# Shaping a minibinder for dynein regulation protein LC7

The target is dynein regulation protein LC7 from Nitrososphaerota, or possibly one domain of it.

Target sequence: MSEARNYQSICDQIHKLDPKIRFAGIINERGRLIEGGMKSGLTTFSSAKDDEMLFMELVLRVKMRQDFDTQLGKVKFAMALRDKVLEMSFPIDKHVLFVVSESDVDFGVIPKKIIQIIS

Starting minibinder, 64 residues: MSEREKNIARRKQLAKNIADRLKEYEEKGDKELYRRAARLFRFLMNYVRAMYGADAVKEVLDFL

Folding the sequences together gives this model.
């Protein structure tokens, strides 16, 4: 009985999970942000041009991982821990849910909660 | 369709998406974004070659 996903609600729920979450947005197959985004009142660390390339790159990486779905099963999420941020990406429909937090968030807990929200 | 054919078709679409952005940046004269998108395109072609061979690269490029 699944209805069409409410992406705004998903992004809003993710922002409420932890005050260290800075960004929660839905990136389409063409690397465009179509819902959600930066937490209210925050400024991104990256430029607009950097974001254009970042979104194209993360979509590319998600789609390339799917080459192994038959052998390994579907990807639930991937993350990159950086000095300043934790980047997390979750396949959702034909899109990517992209979530960015401060680097000291509990990365053993937060991705699992996000998976539960989008299940 | 075989898994190989499905994966190559997916790669054709990814390559098309990047090629469309390259055209957009060229038309706008945005040399920085063009160069960066071109690097992603080359990465994708190197990946296709590594995974599916040179014939697959030709297939993808012919699609564009």
């Amino acid at each position: 009985m699944s209805e069409a996903r409410n992406y705004q609600s998903i992004c809003d729920q993710i922002h409420k999970l932890d005050p260290k979450i800075r960004f929660a947005g839905i990136i389409n197959e063409r690397g465009r942000l179509i819902e959600g985004g930066m937490k209210s009142g925050l400024t991104t660390f990256s430029s607009a041009k950097d974001d254009e390339m970042l979104f194209m790159e993360l979509v590319l990486r998600v789609k390339m991982r799917q080459d192994f779905d038959t052998q390994l099963g579907k990807v639930k999420f991937a993350m990159a821990l950086r000095d300043k941020v934790l980047e997390m990406s979750f396949p959702i429909d034909k899109h990517v849910l992209f979530v960015v937090s401060e680097s000291d968030v509990d990365f053993g807990v937060i991705p699992k909660k996000i998976i539960q929200i989008i299940s | 369709m075989s898994e190989r054919e499905k994966n190559i078709a997916r790669r054709k679409q990814l390559a098309k998406n990047i090629a469309d952005r390259l055209k957009e940046y060229e038309e706008k004269g945005d040399k920085e974004l063009y160069r960066r998108a071109a690097r992603l395109f080359r990465f994708l072609m190197n990946y296709v070659r590594a995974m599916y061979g040179a014939d697959a690269v030709k297939e993808v490029l012919d699609f564009l």

The site is largely helical. Its hydrophobic middle, formed by target M53, M56, V59, L60 and M64, lies between K49, D50 and E52 at one end and K63, Q66, D67, F68 and T70 at the other. A target loop, E29 to R32, runs alongside. The binder meets this surface with two helices.

No assay stands behind what follows: every structure is computed, and so is every verdict. Each candidate makes one or more swaps in the working design, the best binder so far, and is compared with it.

## 1. Position 17

Problem: N17, in the binder's first helix, hydrogen-bonds to the backbone of target E29. What follows from swapping N to M at position 17?

Solution: Predicted affinity rises, and M17 joins the working design. It lies against target R30, M56 and V59, while several contacts elsewhere shift. Covering this mostly nonpolar patch is probably worth more than the hydrogen bond.

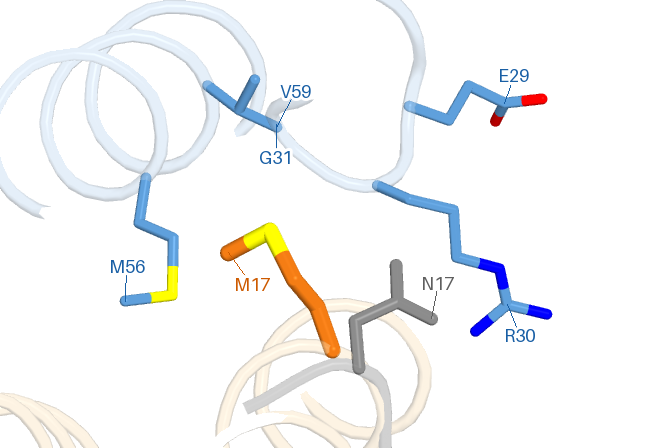
N to M at position 17, with the old side chain gray, the new one orange, and target E29, R30, G31, M56 and V59 blue. The close-ups each come from a single predicted structure, whose polar contacts are dashed; some don't hold up in repeat predictions, and the text doesn't count them.

## 2. Positions 21 and 36

Problem: Binder R21 hydrogen-bonds to the backbone of target R30 and G31 and rests on M56 and the like-charged R32. Binder R36, in the second helix, pairs with D50 and touches M53. What if we swap R to A at both positions?

Solution: The candidate is far less likely to bind, by the model, and is dropped. It cannot be placed reliably on the target. Alanine presumably removes important anchoring, though the two losses cannot be separated.

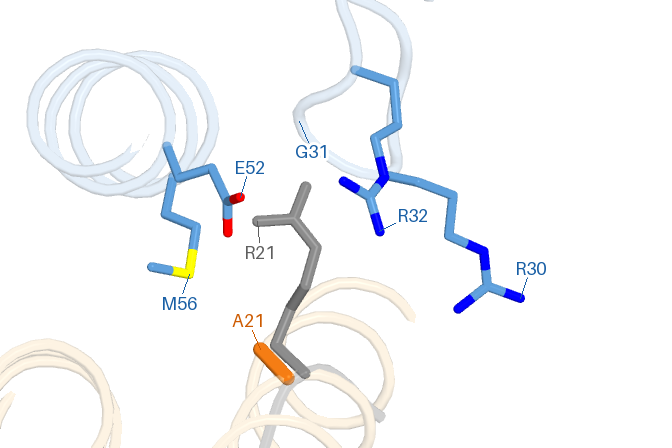
R to A at position 21, beside target R30, G31, R32, E52 and M56.

## 3. Position 11

Problem: R11, in the binder's first helix, touches target M64 and forms a salt bridge with D67. How does R to Q at position 11 fare?

Solution: It comes out far ahead in the prediction and is kept. Q11 hydrogen-bonds to D67, binder R10 gains contacts with target K63 and Q66, and binder F43 meets L60. With R10 already placed to pair with D67, a shorter, neutral neighbour may ease crowding of positive charge.

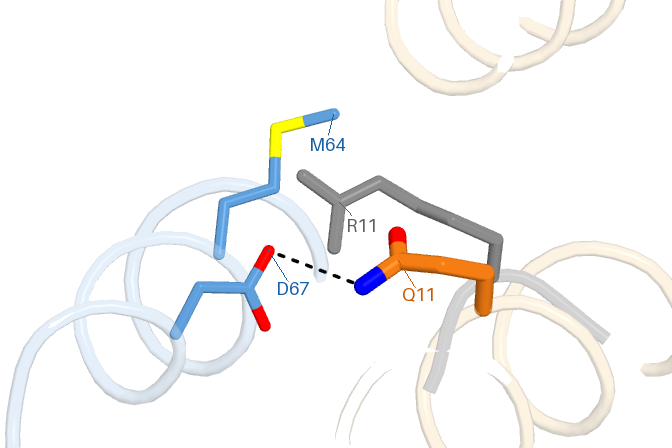
R to Q at position 11, with target M64 and D67.

## 4. Position 43

Problem: F43, in the binder's second helix, lies on target L60 and M64. Does adding a hydroxyl, F to Y at position 43, matter?

Solution: Predicted binding is about the same, so F43 stays. Tyrosine touches the same residues, and its hydroxyl apparently adds nothing useful.

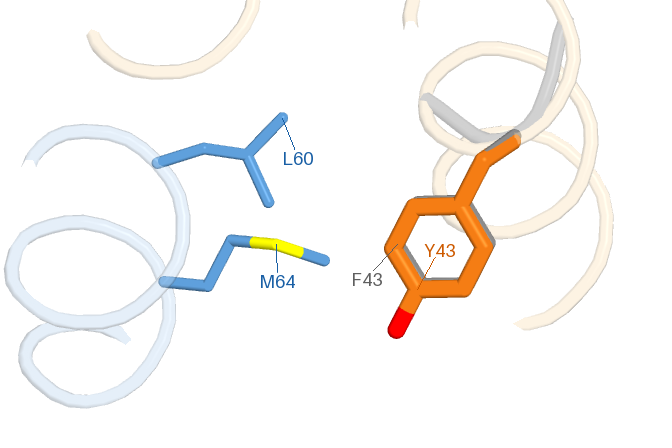
F to Y at position 43, near target L60 and M64.

## 5. Position 37

Problem: A37, in the binder's second helix, only grazes target M53 and M56. What does a larger side chain do, with A to I at position 37?

Solution: Predicted affinity falls sharply, and alanine remains. I37 reaches M56 and binder R21 gains a salt bridge with target E52, but R21 loses its bond to G31 and binder L14 leaves V59. A rigid, branched side chain may wedge the surfaces out of alignment.

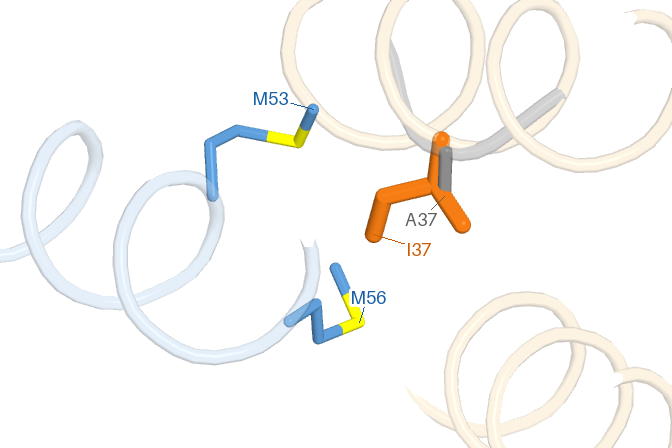
A to I at position 37, with target M53 and M56.

## 6. Position 25

Problem: Y25, in the binder's first helix, hydrogen-bonds to target E52 and touches M56. What comes of Y to H at position 25?

Solution: Predicted binding is much weaker, so the working design keeps Y25. Histidine touches E52 without the hydrogen bond and no longer meets M56, while binder L14 loses target L60. The smaller ring probably lacks the reach to do both of tyrosine's jobs.

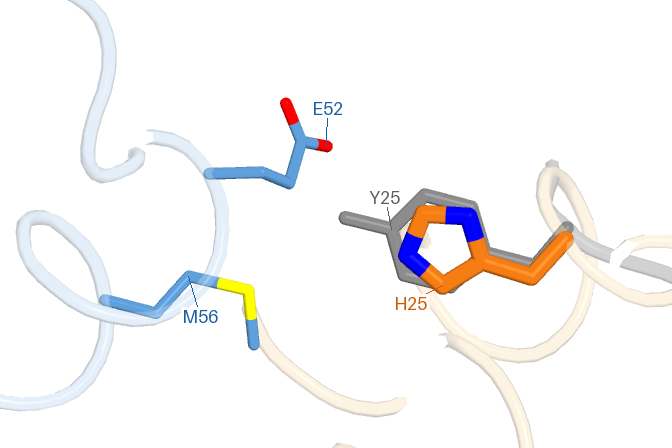
Y to H at position 25, beside target E52 and M56.

## 7. Position 14

Problem: L14, in the binder's first helix, sits against target V59, L60 and K63. Where does L to A at position 14 leave us?

Solution: The candidate comes out ahead in the prediction and becomes the working design. A14 merely brushes L60 and K63, but binder Q11 gains a hydrogen bond to the K63 backbone. Less bulk may let the helix settle more comfortably.

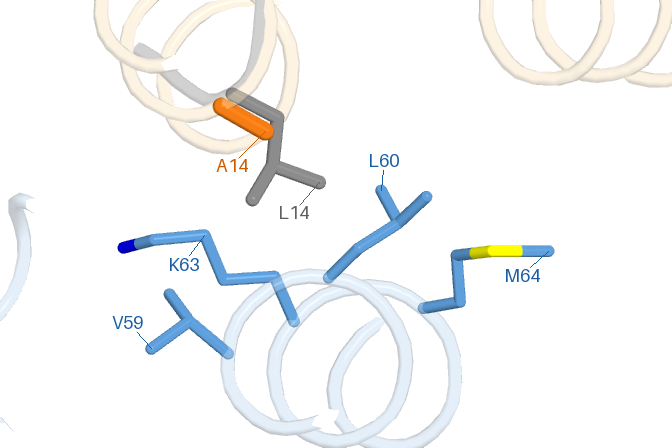
L to A at position 14, with target V59, L60, K63 and M64.

## 8. Position 38

Problem: A38, in the binder's second helix, makes no lasting contact with the target. What should we expect from A to S at position 38?

Solution: Predicted affinity holds steady, and the swap is not adopted. Serine finds no regular partner either, which likely explains the indifference.

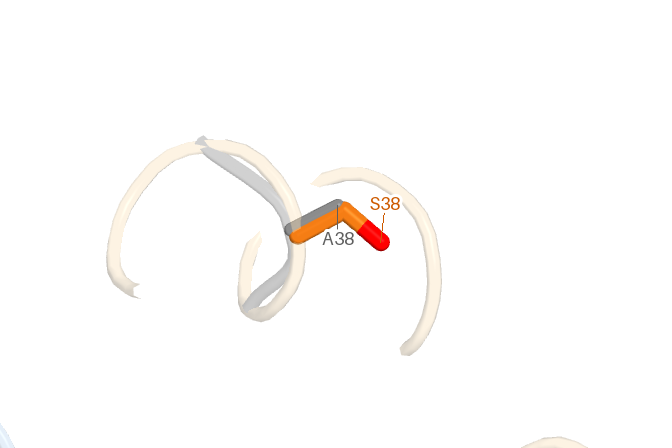
A to S at position 38, with no target residue near enough to draw.

## 9. Positions 21 and 36

Problem: Binder R21 bonds to the target backbone at R30 and G31, and binder R36 pairs with D50. They also lean on target M56 and M53, respectively. What happens with R to M at both positions?

Solution: This candidate lands far behind in the prediction and is discarded, with no trustworthy bound arrangement. Methionine offers length without charge or a hydrogen-bond donor, suggesting that at least one of these arginines is needed for its polar tip.

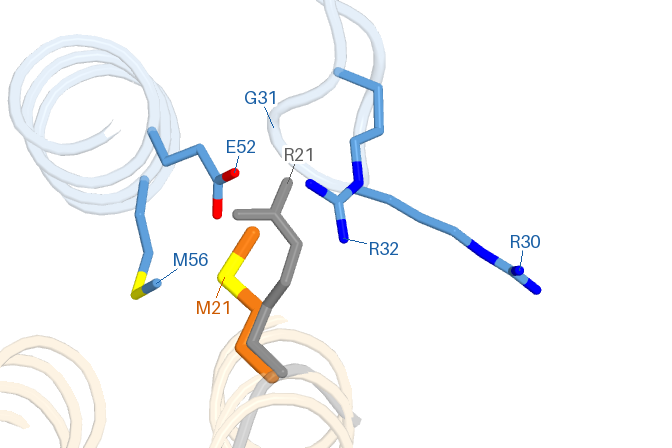
R to M at position 21, near target R30, G31, R32, E52 and M56.

## 10. Position 33

Problem: L33, early in the binder's second helix, touches target K49 and M53. How does L to M at position 33 compare?

Solution: The prediction is about level, and L33 stays. Methionine covers the same residues, although binder R21 loses its bond to target G31 and binder E32 its salt bridge with K49. Either hydrophobic side chain seems to fit.

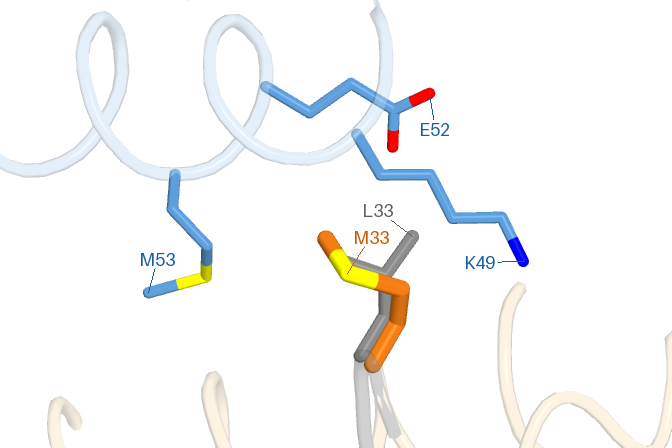
L to M at position 33, with target K49, E52 and M53.

## 11. Position 47

Problem: Y47, in the binder's second helix, rests on target M64 and hydrogen-bonds to D67. What is the effect of Y to E at position 47?

Solution: Predicted binding is weaker, so tyrosine is retained. E47 still touches M64 but loses the bond to D67. A carboxylate is probably a poor neighbour for that aspartate, since both are negative.

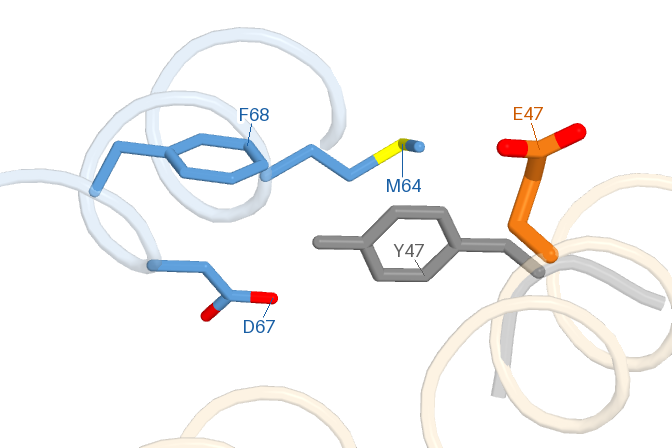
Y to E at position 47, beside target M64, D67 and F68.

## 12. Positions 3 and 44

Problem: E3, early in the binder's first helix, touches and hydrogen-bonds to target T70. L44, in its second, lies on target L60. What about E to V at position 3 together with L to A at position 44?

Solution: By the model, the candidate is more likely to bind, and both swaps carry forward. V3 touches T70 without the hydrogen bond, and A44 still meets L60. These contacts do not explain the gain, and neither swap can be credited alone.

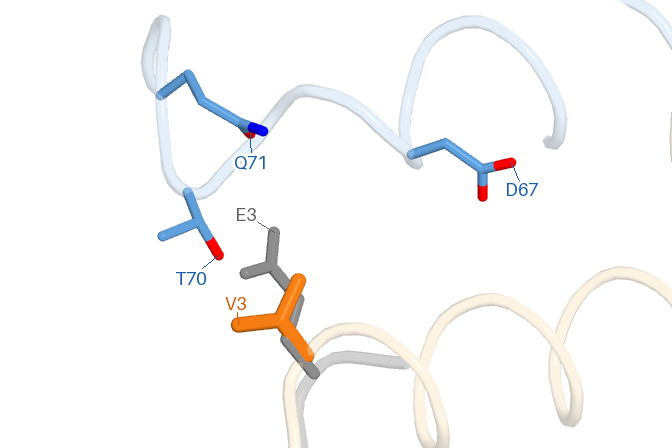
E to V at position 3, with target D67, T70 and Q71.

## 13. Position 17

Problem: Binder M17 covers target R30, M56 and V59. How does a polar side chain of similar length do, with M to Q at position 17?

Solution: Predicted affinity falls, and M17 stays. Glutamine keeps those contacts and even adds hydrogen bonds to the backbone of target G31 and M56. They may not repay the cost of stripping water from an amide, which fits methionine's earlier advantage over asparagine.

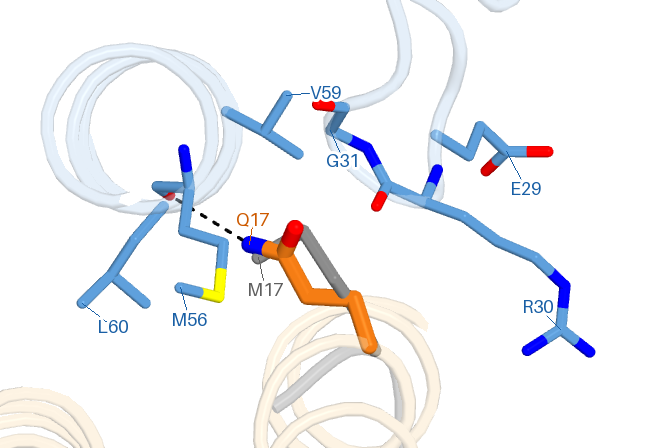
M to Q at position 17, among target E29, R30, G31, M56, V59 and L60.

## 14. Position 11

Problem: Binder Q11 hydrogen-bonds to target D67 and the K63 backbone. Now that binder position 14 holds alanine, what does Q to R at position 11 do?

Solution: It comes out far behind in the prediction, so Q11 remains. Arginine keeps the backbone bond, lies against target K63 and M64, and forms a salt bridge with D67. Those contacts look favorable, so the cost may lie in extra bulk or charge beside binder R10.

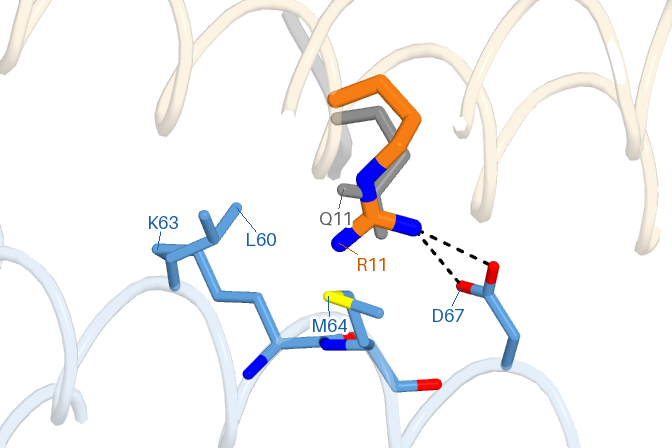
Q to R at position 11, with target L60, K63, M64 and D67.

## 15. Position 16

Problem: K16, in the binder's first helix, sits near target R30, another positive charge. Does K to Y at position 16 change anything?

Solution: Predicted binding is essentially unchanged, and K16 stays. Tyrosine removes the like-charge pairing but makes no consistent target contact. Any repulsion is probably mild, perhaps screened by water.

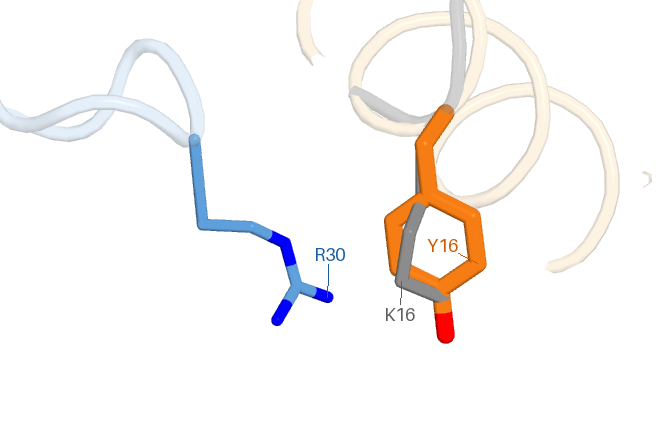
K to Y at position 16, near target R30.

## 16. Position 43

Problem: The ring of binder F43 contacts target L60 and M64. What results from F to V at position 43?

Solution: The two designs roughly tie in the prediction, so the working design is unchanged. Valine only skims those residues, while binder L40 and Y47 gain packing with target E57 and D67, respectively. Taken with the tyrosine candidate, this suggests a tolerant position.

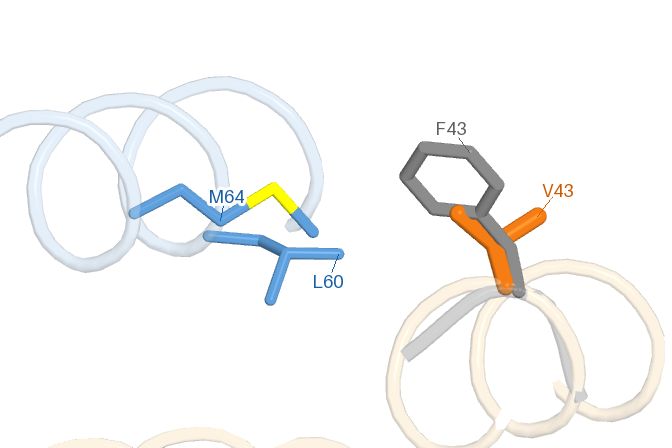
F to V at position 43, with target L60 and M64.

## 17. Positions 10 and 40

Problem: R10, in the binder's first helix, lies along target K63 and Q66 and pairs with D67. L40, in its second, touches target M53, M56 and L60. How do R to Q at position 10 and L to A at position 40 fare together?

Solution: Predicted affinity falls steeply, and neither is kept. Q10 hydrogen-bonds to K63, but the salt bridge is gone, and binder Q11 also loses D67. A40 scarcely reaches M56 and L60. The cause could be the looser hold on D67, the thinner hydrophobic packing, or both.

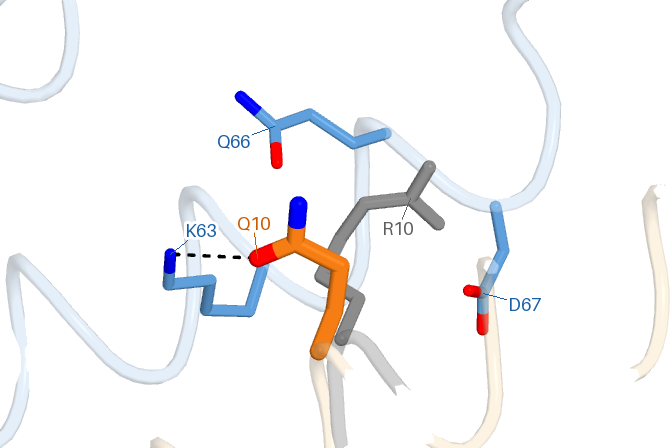
R to Q at position 10, beside target K63, Q66 and D67.

## 18. Positions 14 and 21

Problem: Binder A14 lightly contacts target L60 and K63. Binder R21 bonds to the target's R30 and G31 backbone, touches R32 and M56, and now pairs with E52. What follows from A to I at position 14 with R to A at position 21?

Solution: The model makes this candidate much less likely to bind, and it is set aside. I14 presses on L60 and K63, while binder Q11 loses its backbone bond and binder A44 leaves L60. A21 retains only M56. Renewed bulk and lost anchoring are both plausible causes, but neither is isolated.

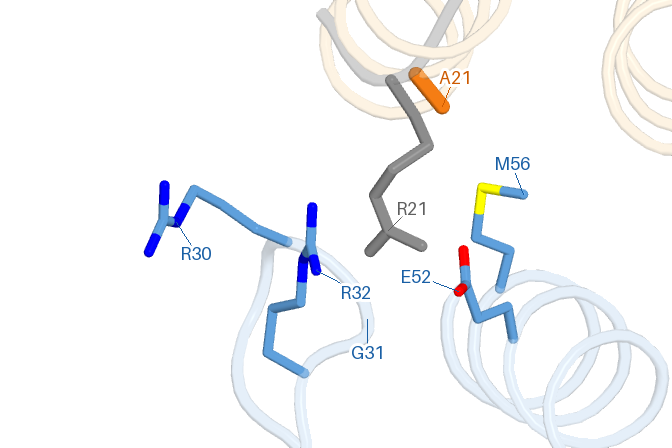
R to A at position 21, with target R30, G31, R32, E52 and M56.

## What this target wants

The best design is candidate 12, far ahead of the start in the prediction and with a confidently modelled interface. It carries E to V at position 3, R to Q at 11, L to A at 14, N to M at 17 and L to A at 44.

Final sequence: MSVREKNIARQKQAAKMIADRLKEYEEKGDKELYRRAARLFRFAMNYVRAMYGADAVKEVLDFL

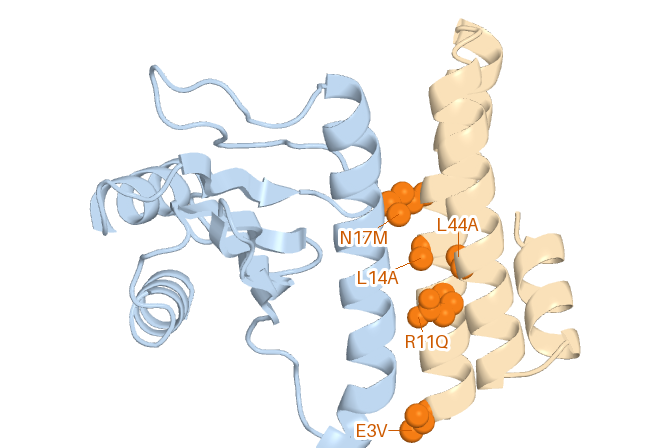
The final complex, with the target pale blue, the binder pale orange, and side chains that differ from the start as orange spheres.

Over the target's hydrophobic middle, the predictions favor nonpolar side chains of suitable size: methionine at binder position 17, against M56 and V59, but small alanines at 14 and 37. Around target D67, they favor neutral hydrogen-bond donors, glutamine at binder position 11 and tyrosine at 47. Toward the other end, they favor binder Y25 reaching target E52.

They also favor keeping binder R10 against D67, R21 against the target loop, R36 against D50 and L40 over the hydrophobic middle. That evidence comes only from paired swaps, as does the support for binder V3 and A44. Binder positions 16, 33, 38 and 43 tolerate the alternatives tried.

The predictions argue against isoleucine at binder position 37, arginine at 11, an amide at 17, histidine at 25, glutamate at 47, and removing the arginines at 21 and 36 together. Across this site, they favor a good match in size and polarity over simply adding contacts.